The target is an NlpC/P60 domain-containing protein from unclassified Betaproteobacteria.

Target sequence: MVFCAMASGCSSIATQAPQTPPPEPGPTPHAATPQHTEALLQAIMALDTEYRYGGHSLANGFDCSGLVAHVFKTAWGIDLPHNARAQSDYGTRIGFEALRPGDLVFYNTLNRPYSHVGIYLGQGKFIHAPRTGARVRIESLRTRYWVRRFDGARRIYPPTERL

Starting minibinder sequence: DKKTFKELMKILKKMAKKVKKKKKHKDDDDDKQIKDLLKIVMPILGIIDGLPDDVKHYFLEKLLKKFKKIYKKKKKKKK

Structure prediction before any mutation:
Amino acid sequence: MVFCAMASGCSSIATQAPQTPPPEPGPTPHAATPQHTEALLQAIMALDTEYRYGGHSLANGFDCSGLVAHVFKTAWGIDLPHNARAQSDYGTRIGFEALRPGDLVFYNTLNRPYSHVGIYLGQGKFIHAPRTGARVRIESLRTRYWVRRFDGARRIYPPTERL
Amino acid sequence: DKKTFKELMKILKKMAKKVKKKKKHKDDDDDKQIKDLLKIVMPILGIIDGLPDDVKHYFLEKLLKKFKKIYKKKKKKKK
């Protein structure tokens, strides 16, 4: 009767062991790969550049997808679409806990899926061109504002030039 | 390049000191930006150190130029 419930020590031994799912509410720390290090450097070089609607260069400024397109064009010579939603169709889907530096992070900032994009830098931080009147900057993806709006992540890979 | 790396580390240390000393004032967005940037750059410097010398020099010069510009901007806020 009640004694099966009170014998929770027997049944709860297995359930008590796995009580450390997320020690921090955010991604697991992972090192950047050497090839993604080039993309991270280009993202850092874009820091403090003005936001420009439709912008995609250091000289003229960036919007969110323009920053991403510039970084990967400069680092790897690839041409990503200048549109956040379209960029979400590239690469491999990455879970929040599996984020690595260089991954694309997408947000719903306009009540539309994949309406905003940035680049994960590691350490719970991402870089983005946020909006008109702002500059390219680093923000925490762990703030309430960004946690609520997180829409997924993608890992893009450099071109296969080994062969 | 040893010279470029030393100069970069000097600037990074100066910026880290300035951000720490300004802790009593309310943290402005620029101070938080600098702290976050410093945290991100340190692992990247380790990777850069393992690159071929010409590539290493290129990235170190770019980082140095970038951090000098950020440091100059931070100094202007004292006015």

All structures and binding outcomes described here are computed, and none has been measured.

The first step makes the binder substitution Leu63→Phe, and predicted affinity is lower than for the starting design. Leu63, in the binder's third helix, rests against the target's Leu41 and Met45. The phenylalanine variant cannot be placed reliably on the target, so its contacts are unknown, but a rigid ring may be too bulky for this spot.

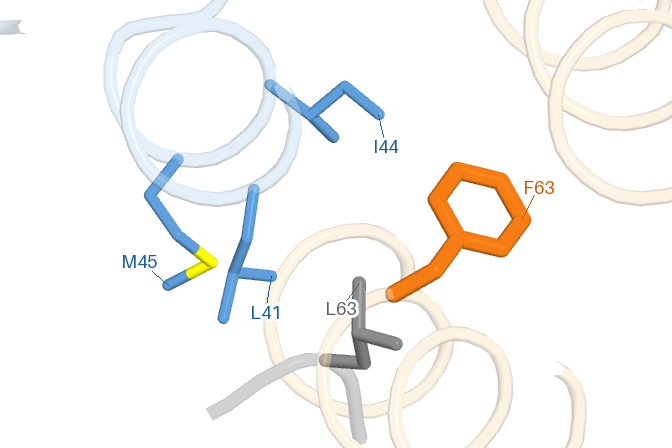
Leu63→Phe near target Leu41, Ile44 and Met45, with the old side chain in gray, the new one in orange and target residues in blue. Throughout, dashed lines are the polar contacts of just the one model drawn; some don't hold up in repeat predictions, and the text doesn't count them.

With Leu63→Tyr, predicted affinity is also lower. The binding mode is again uncertain, and the two aromatic variants together suggest that the nonpolar surface of target Leu41 and Met45 suits a smaller, aliphatic side chain. Leu63 stays.

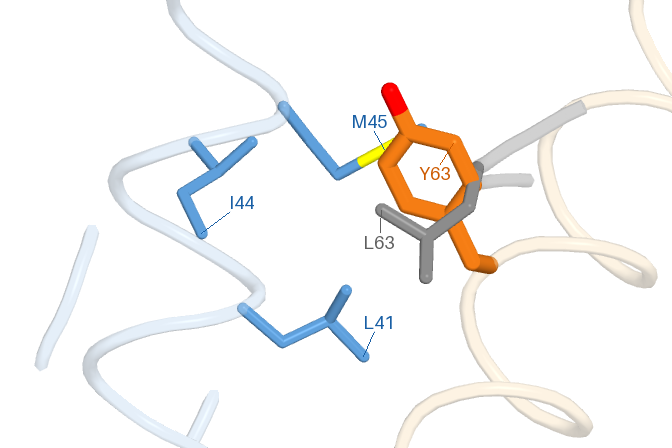
Leu63→Tyr beside target Leu41, Ile44 and Met45.

Val55→Glu gives higher predicted affinity and becomes the best design so far. Val55, in the third helix, has no lasting contact with the target, whereas the glutamate reaches target Pro34. This added contact may help, as may a negative charge in a binder so rich in lysine, although no salt bridge to the target forms here.

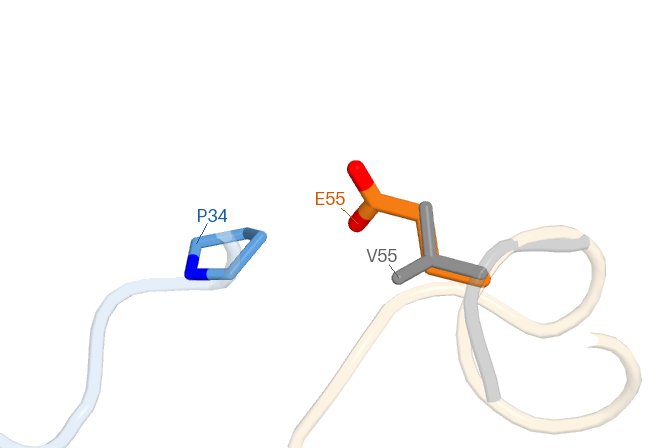
Val55→Glu near target Pro34, with the previous binder superimposed on the new pose.

Predicted affinity is lower after Gly46→Glu, and the substitution is dropped. Neither residue at this second-helix position touches the target consistently, so the contacts do not explain the loss.

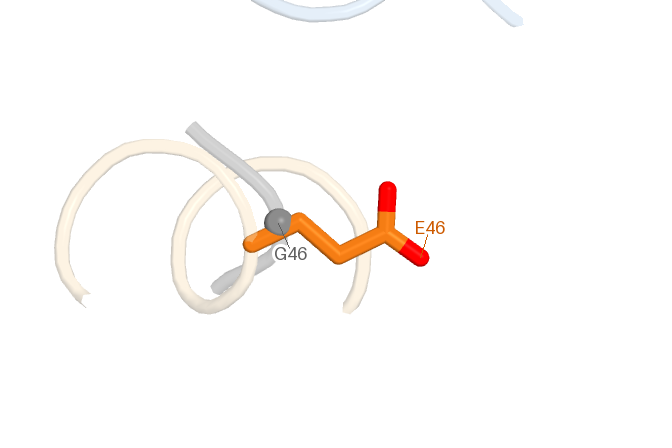
Lys62→Val comes later in the third helix.

Correction of scope aside, the next step is Lys62→Val, for which predicted affinity is much lower. In the best design so far, Lys62 lies against target Leu41, and the valine variant has no dependable bound structure. Lysine's long hydrocarbon stem can cover a nonpolar neighbor while its charge stays in water. Valine probably lacks that reach, and its branching is also less favorable in a helix.

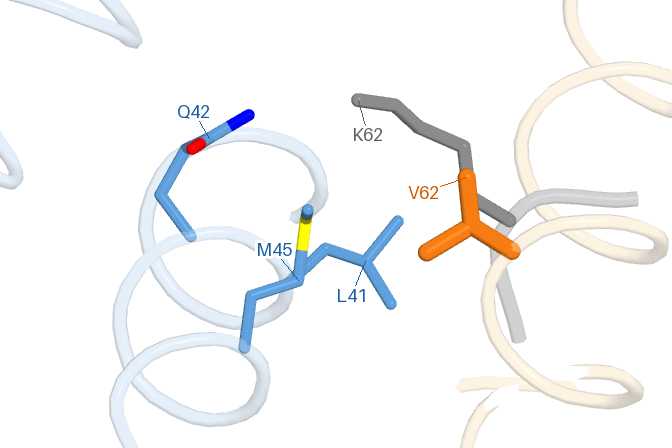
Lys62→Val near target Leu41, Gln42 and Met45.

Ile47→Glu leaves predicted affinity far lower. Ile47, in the second helix, makes a nonpolar contact with target Ala32, and with glutamate the binder's placement becomes uncertain. A likely reason is that a carboxylate pays to shed water here and gets no compensating charge from the alanine. Ile47 is retained.

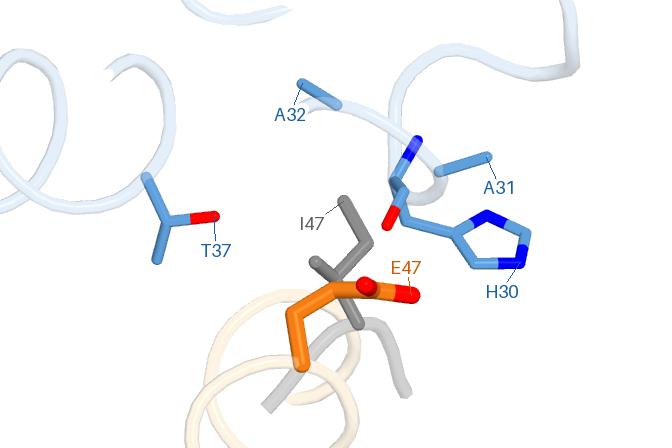
Ile47→Glu near target His30, Ala31, Ala32 and Thr37.

With Lys39→Glu, predicted affinity is higher. Lys39, in the second helix, only grazes target Gln123, while the glutamate forms a salt bridge with target Lys125. The charge reversal thus gives Lys125 another acidic partner alongside the binder's Asp36, which plausibly accounts for the gain. Elsewhere, binder Tyr58 comes into contact with target Leu41. The best design so far now carries Val55→Glu + Lys39→Glu.

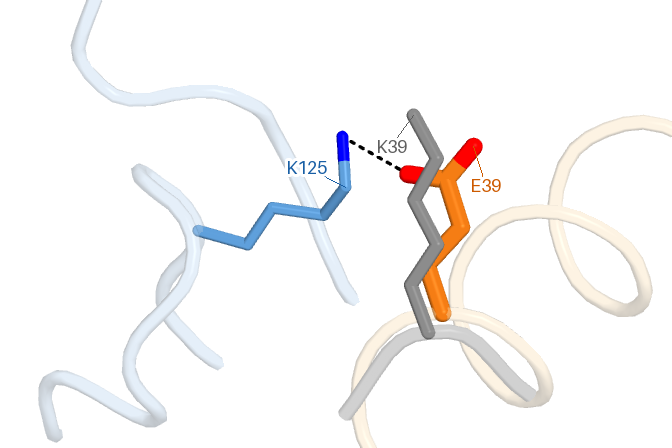
Lys39→Glu beside target Lys125.

The next step, Tyr58→Asn, yields lower predicted affinity. From the third helix, Tyr58 hydrogen-bonds to target Glu38 and lays its ring against Glu38 and Leu41. Asparagine keeps none of these contacts. It can form hydrogen bonds too, but it appears too short to reach the target, so the tyrosine stays.

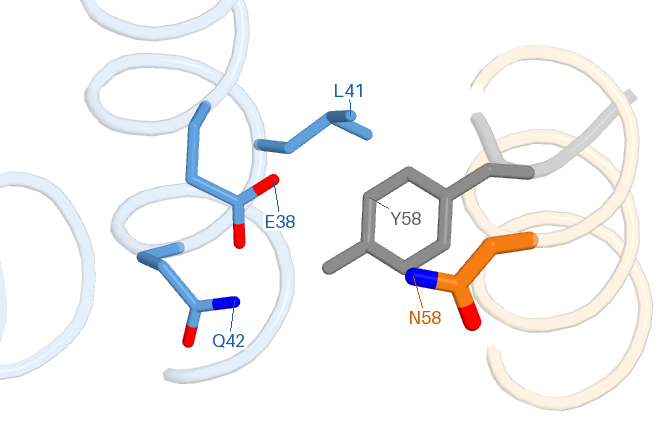
Tyr58→Asn near target Glu38, Leu41 and Gln42.

For Ile40→Met, predicted affinity is much lower. Ile40, in the second helix, sits against Leu121, Lys125 and Ile138 in the target's strands. Methionine still touches Leu121 and Lys125, but trades Ile138 for Gly122 and Gln123. The binder also loses the contacts of its Ile44 with target Leu40 and its Tyr58 with target Leu41. Hydrophobicity alone is evidently not enough, and isoleucine's compact, branched shape may be what seats the helix.

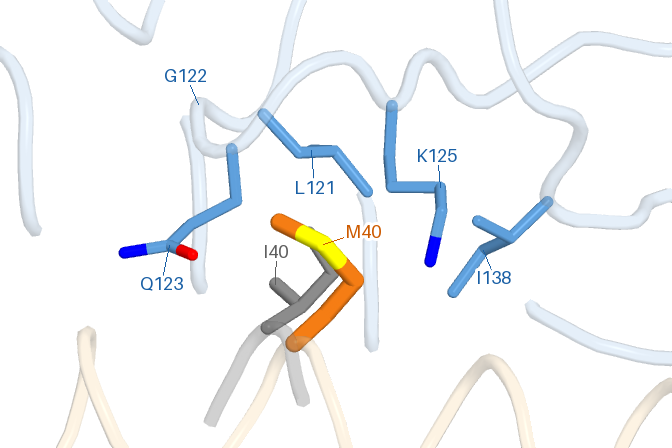
Ile40→Met among target Leu121, Gly122, Gln123, Lys125 and Ile138.

Predicted affinity is far lower with Phe59→Leu. The ring of Phe59, in the third helix, spans Pro34, Thr37, Glu38 and Leu41 along a target helix, whereas leucine reaches only Leu41. The neighboring binder residue Tyr58 also loses its hydrogen bond to Glu38 and its contacts with Glu38 and Leu41. The broad ring therefore seems both to cover this surface and to keep Tyr58 engaged, and it is kept.

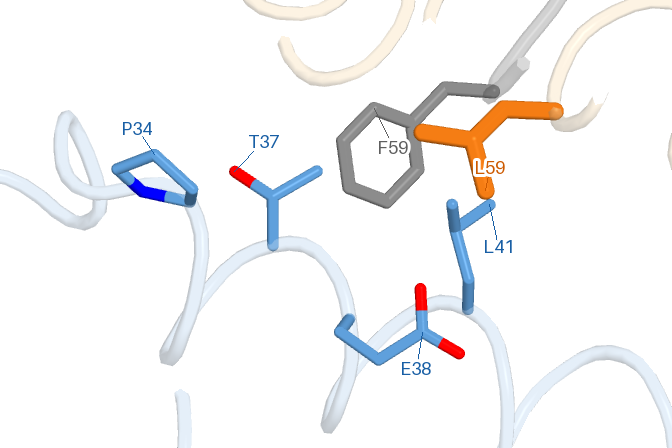
Phe59→Leu facing target Pro34, Thr37, Glu38 and Leu41.

Leu51→Tyr results in higher predicted affinity. Leu51, in the loop between the binder's second and third helices, touches only target Pro34. Tyrosine extends this contact to Thr33 and Thr37, and it hydrogen-bonds to Thr37 and to the backbone of Ala32 and Thr33. A ring with a polar tip seems well matched to the start of this target helix, where proline offers a nonpolar surface next to accessible polar groups. Tyr51 joins Glu39 and Glu55 in the best design so far.

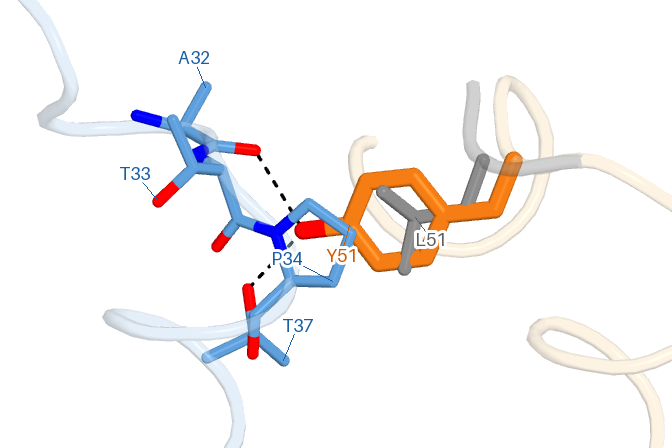
Leu51→Tyr beside target Ala32, Thr33, Pro34 and Thr37.

After Lys56→Gln, predicted affinity is essentially unchanged. This third-helix position makes no persistent contact with the target as either residue, which is consistent with its charge mattering little. The substitution is not carried forward.

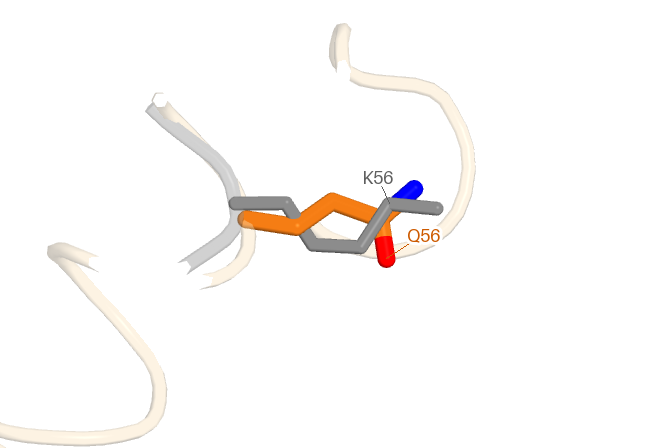
Lys56→Gln, with no target residue close enough to be drawn.

Glu55→Asp leaves predicted affinity about the same. The shorter aspartate preserves both the negative charge and the contact with target Pro34, so the exact length of the side chain appears unimportant. Glu55 remains.

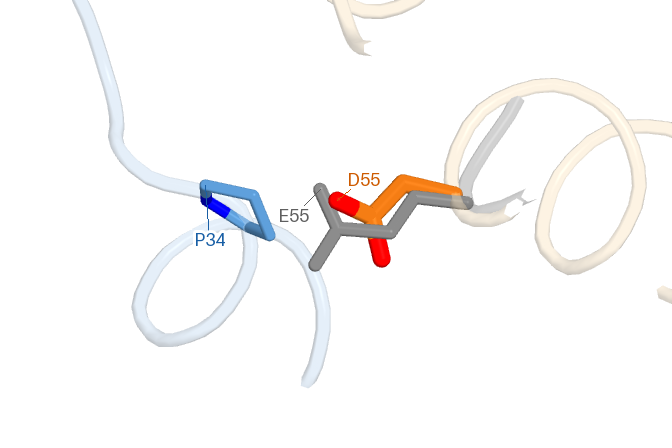
Glu55→Asp near target Pro34.

When Leu63→Tyr is applied to the current best design, predicted affinity is much lower. Leu63 here touches target Leu41. The tyrosine contacts Glu38, Leu41 and Met45 and hydrogen-bonds to Glu38 and Gln42. In addition, binder Lys62 gains a salt bridge with target Glu38, and binder Ile44 meets target Leu41. Across the interface, however, binder Gln33 no longer packs against target Arg137 and Ile138, and binder Leu37 loses Ile138. The ring may shift the binder and pry its second helix away from the target's strands, at a cost greater than the local gains. Leu63 is again retained.

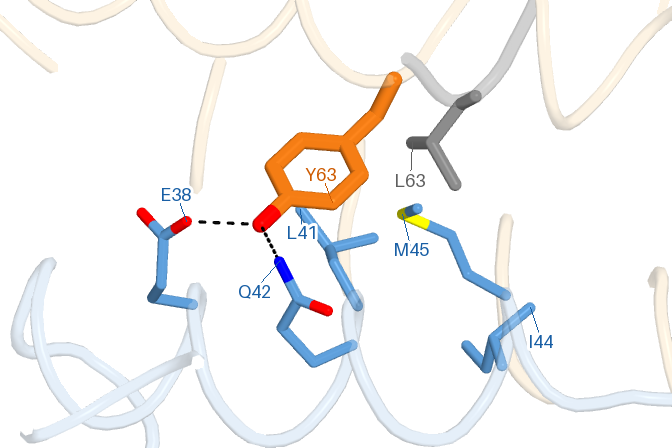
Leu63→Tyr among target Glu38, Leu41, Gln42, Ile44 and Met45.

Tyr58→Asn, repeated now that Tyr51 is present, gives far lower predicted affinity. As before, the hydrogen bond to target Glu38 and the contacts with Glu38 and Leu41 disappear. This time binder Tyr51, Phe59 and Lys66 also lose touch with target Thr33, Pro34 and Ile44, respectively. These wider losses suggest that Tyr58 helps steady the binder along the whole target helix, and it stays.

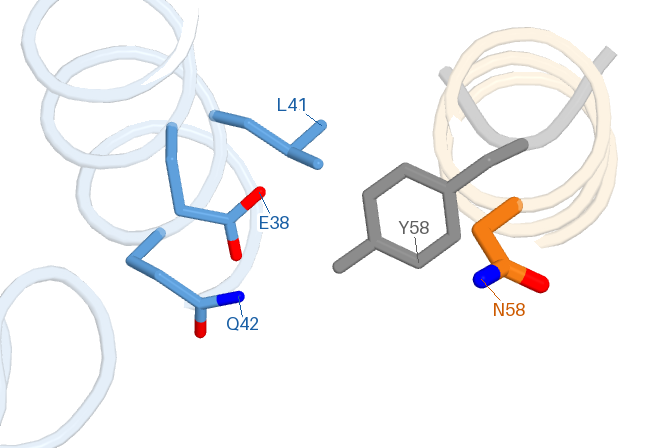
Tyr58→Asn facing target Glu38, Leu41 and Gln42.

With Tyr51→Trp, predicted affinity is much lower. Tryptophan still covers target Thr33, Pro34 and Thr37 and hydrogen-bonds to the Ala32 backbone, but the hydrogen bonds to Thr37 and the Thr33 backbone are gone. Binder Ile48 loses target Thr37 and binder Phe59 loses target Pro34, while binder Lys62 gains target Met45. The larger ring probably crowds its neighbors, and it lacks a hydroxyl that can both donate and accept hydrogen bonds. Tyr51 is kept.

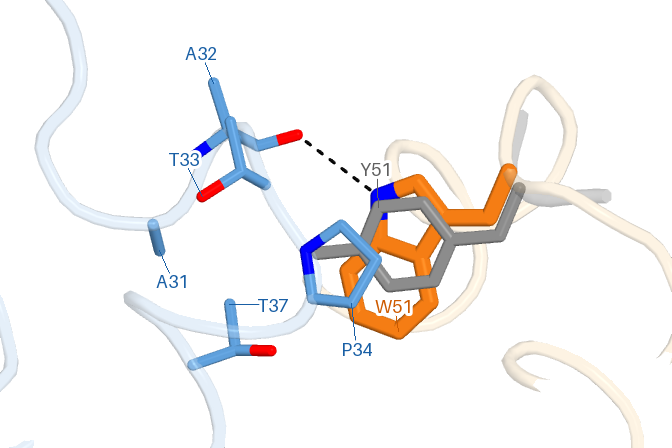
Tyr51→Trp beside target Ala31, Ala32, Thr33, Pro34 and Thr37.

The best design overall carries Lys39→Glu + Leu51→Tyr + Val55→Glu. Its predicted affinity is much higher than that of the starting design, and its interface is modelled with confidence.

Final sequence: DKKTFKELMKILKKMAKKVKKKKKHKDDDDDKQIKDLLEIVMPILGIIDGYPDDEKHYFLEKLLKKFKKIYKKKKKKKK

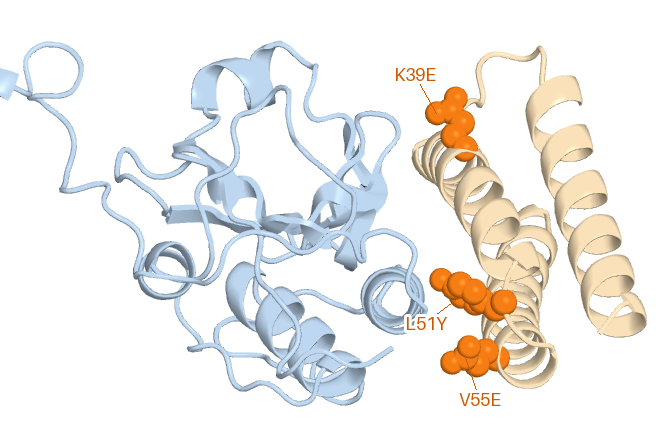
The final complex, with the target in pale blue, the binder in pale orange and the side chains from Lys39→Glu + Leu51→Tyr + Val55→Glu as orange spheres.

The predictions favor a binder that holds the target helix from Pro34 to Met45 and the adjacent strands at the same time. Along that helix, they favor tyrosine at binder position 51 for hydrogen bonds around Thr33 and Thr37, phenylalanine at 59 for broad coverage, and tyrosine at 58 to reach Glu38 and Leu41. Target Leu41 is best met by the long Lys62 and the aliphatic Leu63, Ala32 by the nonpolar Ile47, and Pro34 by either acidic residue at 55. On the strands, the preference is for isoleucine at binder position 40 and for glutamate at 39, which joins Asp36 opposite target Lys125. Binder Gln33, Leu37 and Lys66, and the salt bridge from binder Lys73 to target Asp48, also support the modelled interface but were not varied.

The predictions disfavor aromatic rings at binder position 63, tryptophan at 51, methionine at 40, glutamate at 46 or 47, and the smaller side chains tried at 58, 59 and 62. New contacts are worth little in these models when they come at the expense of those elsewhere in the interface.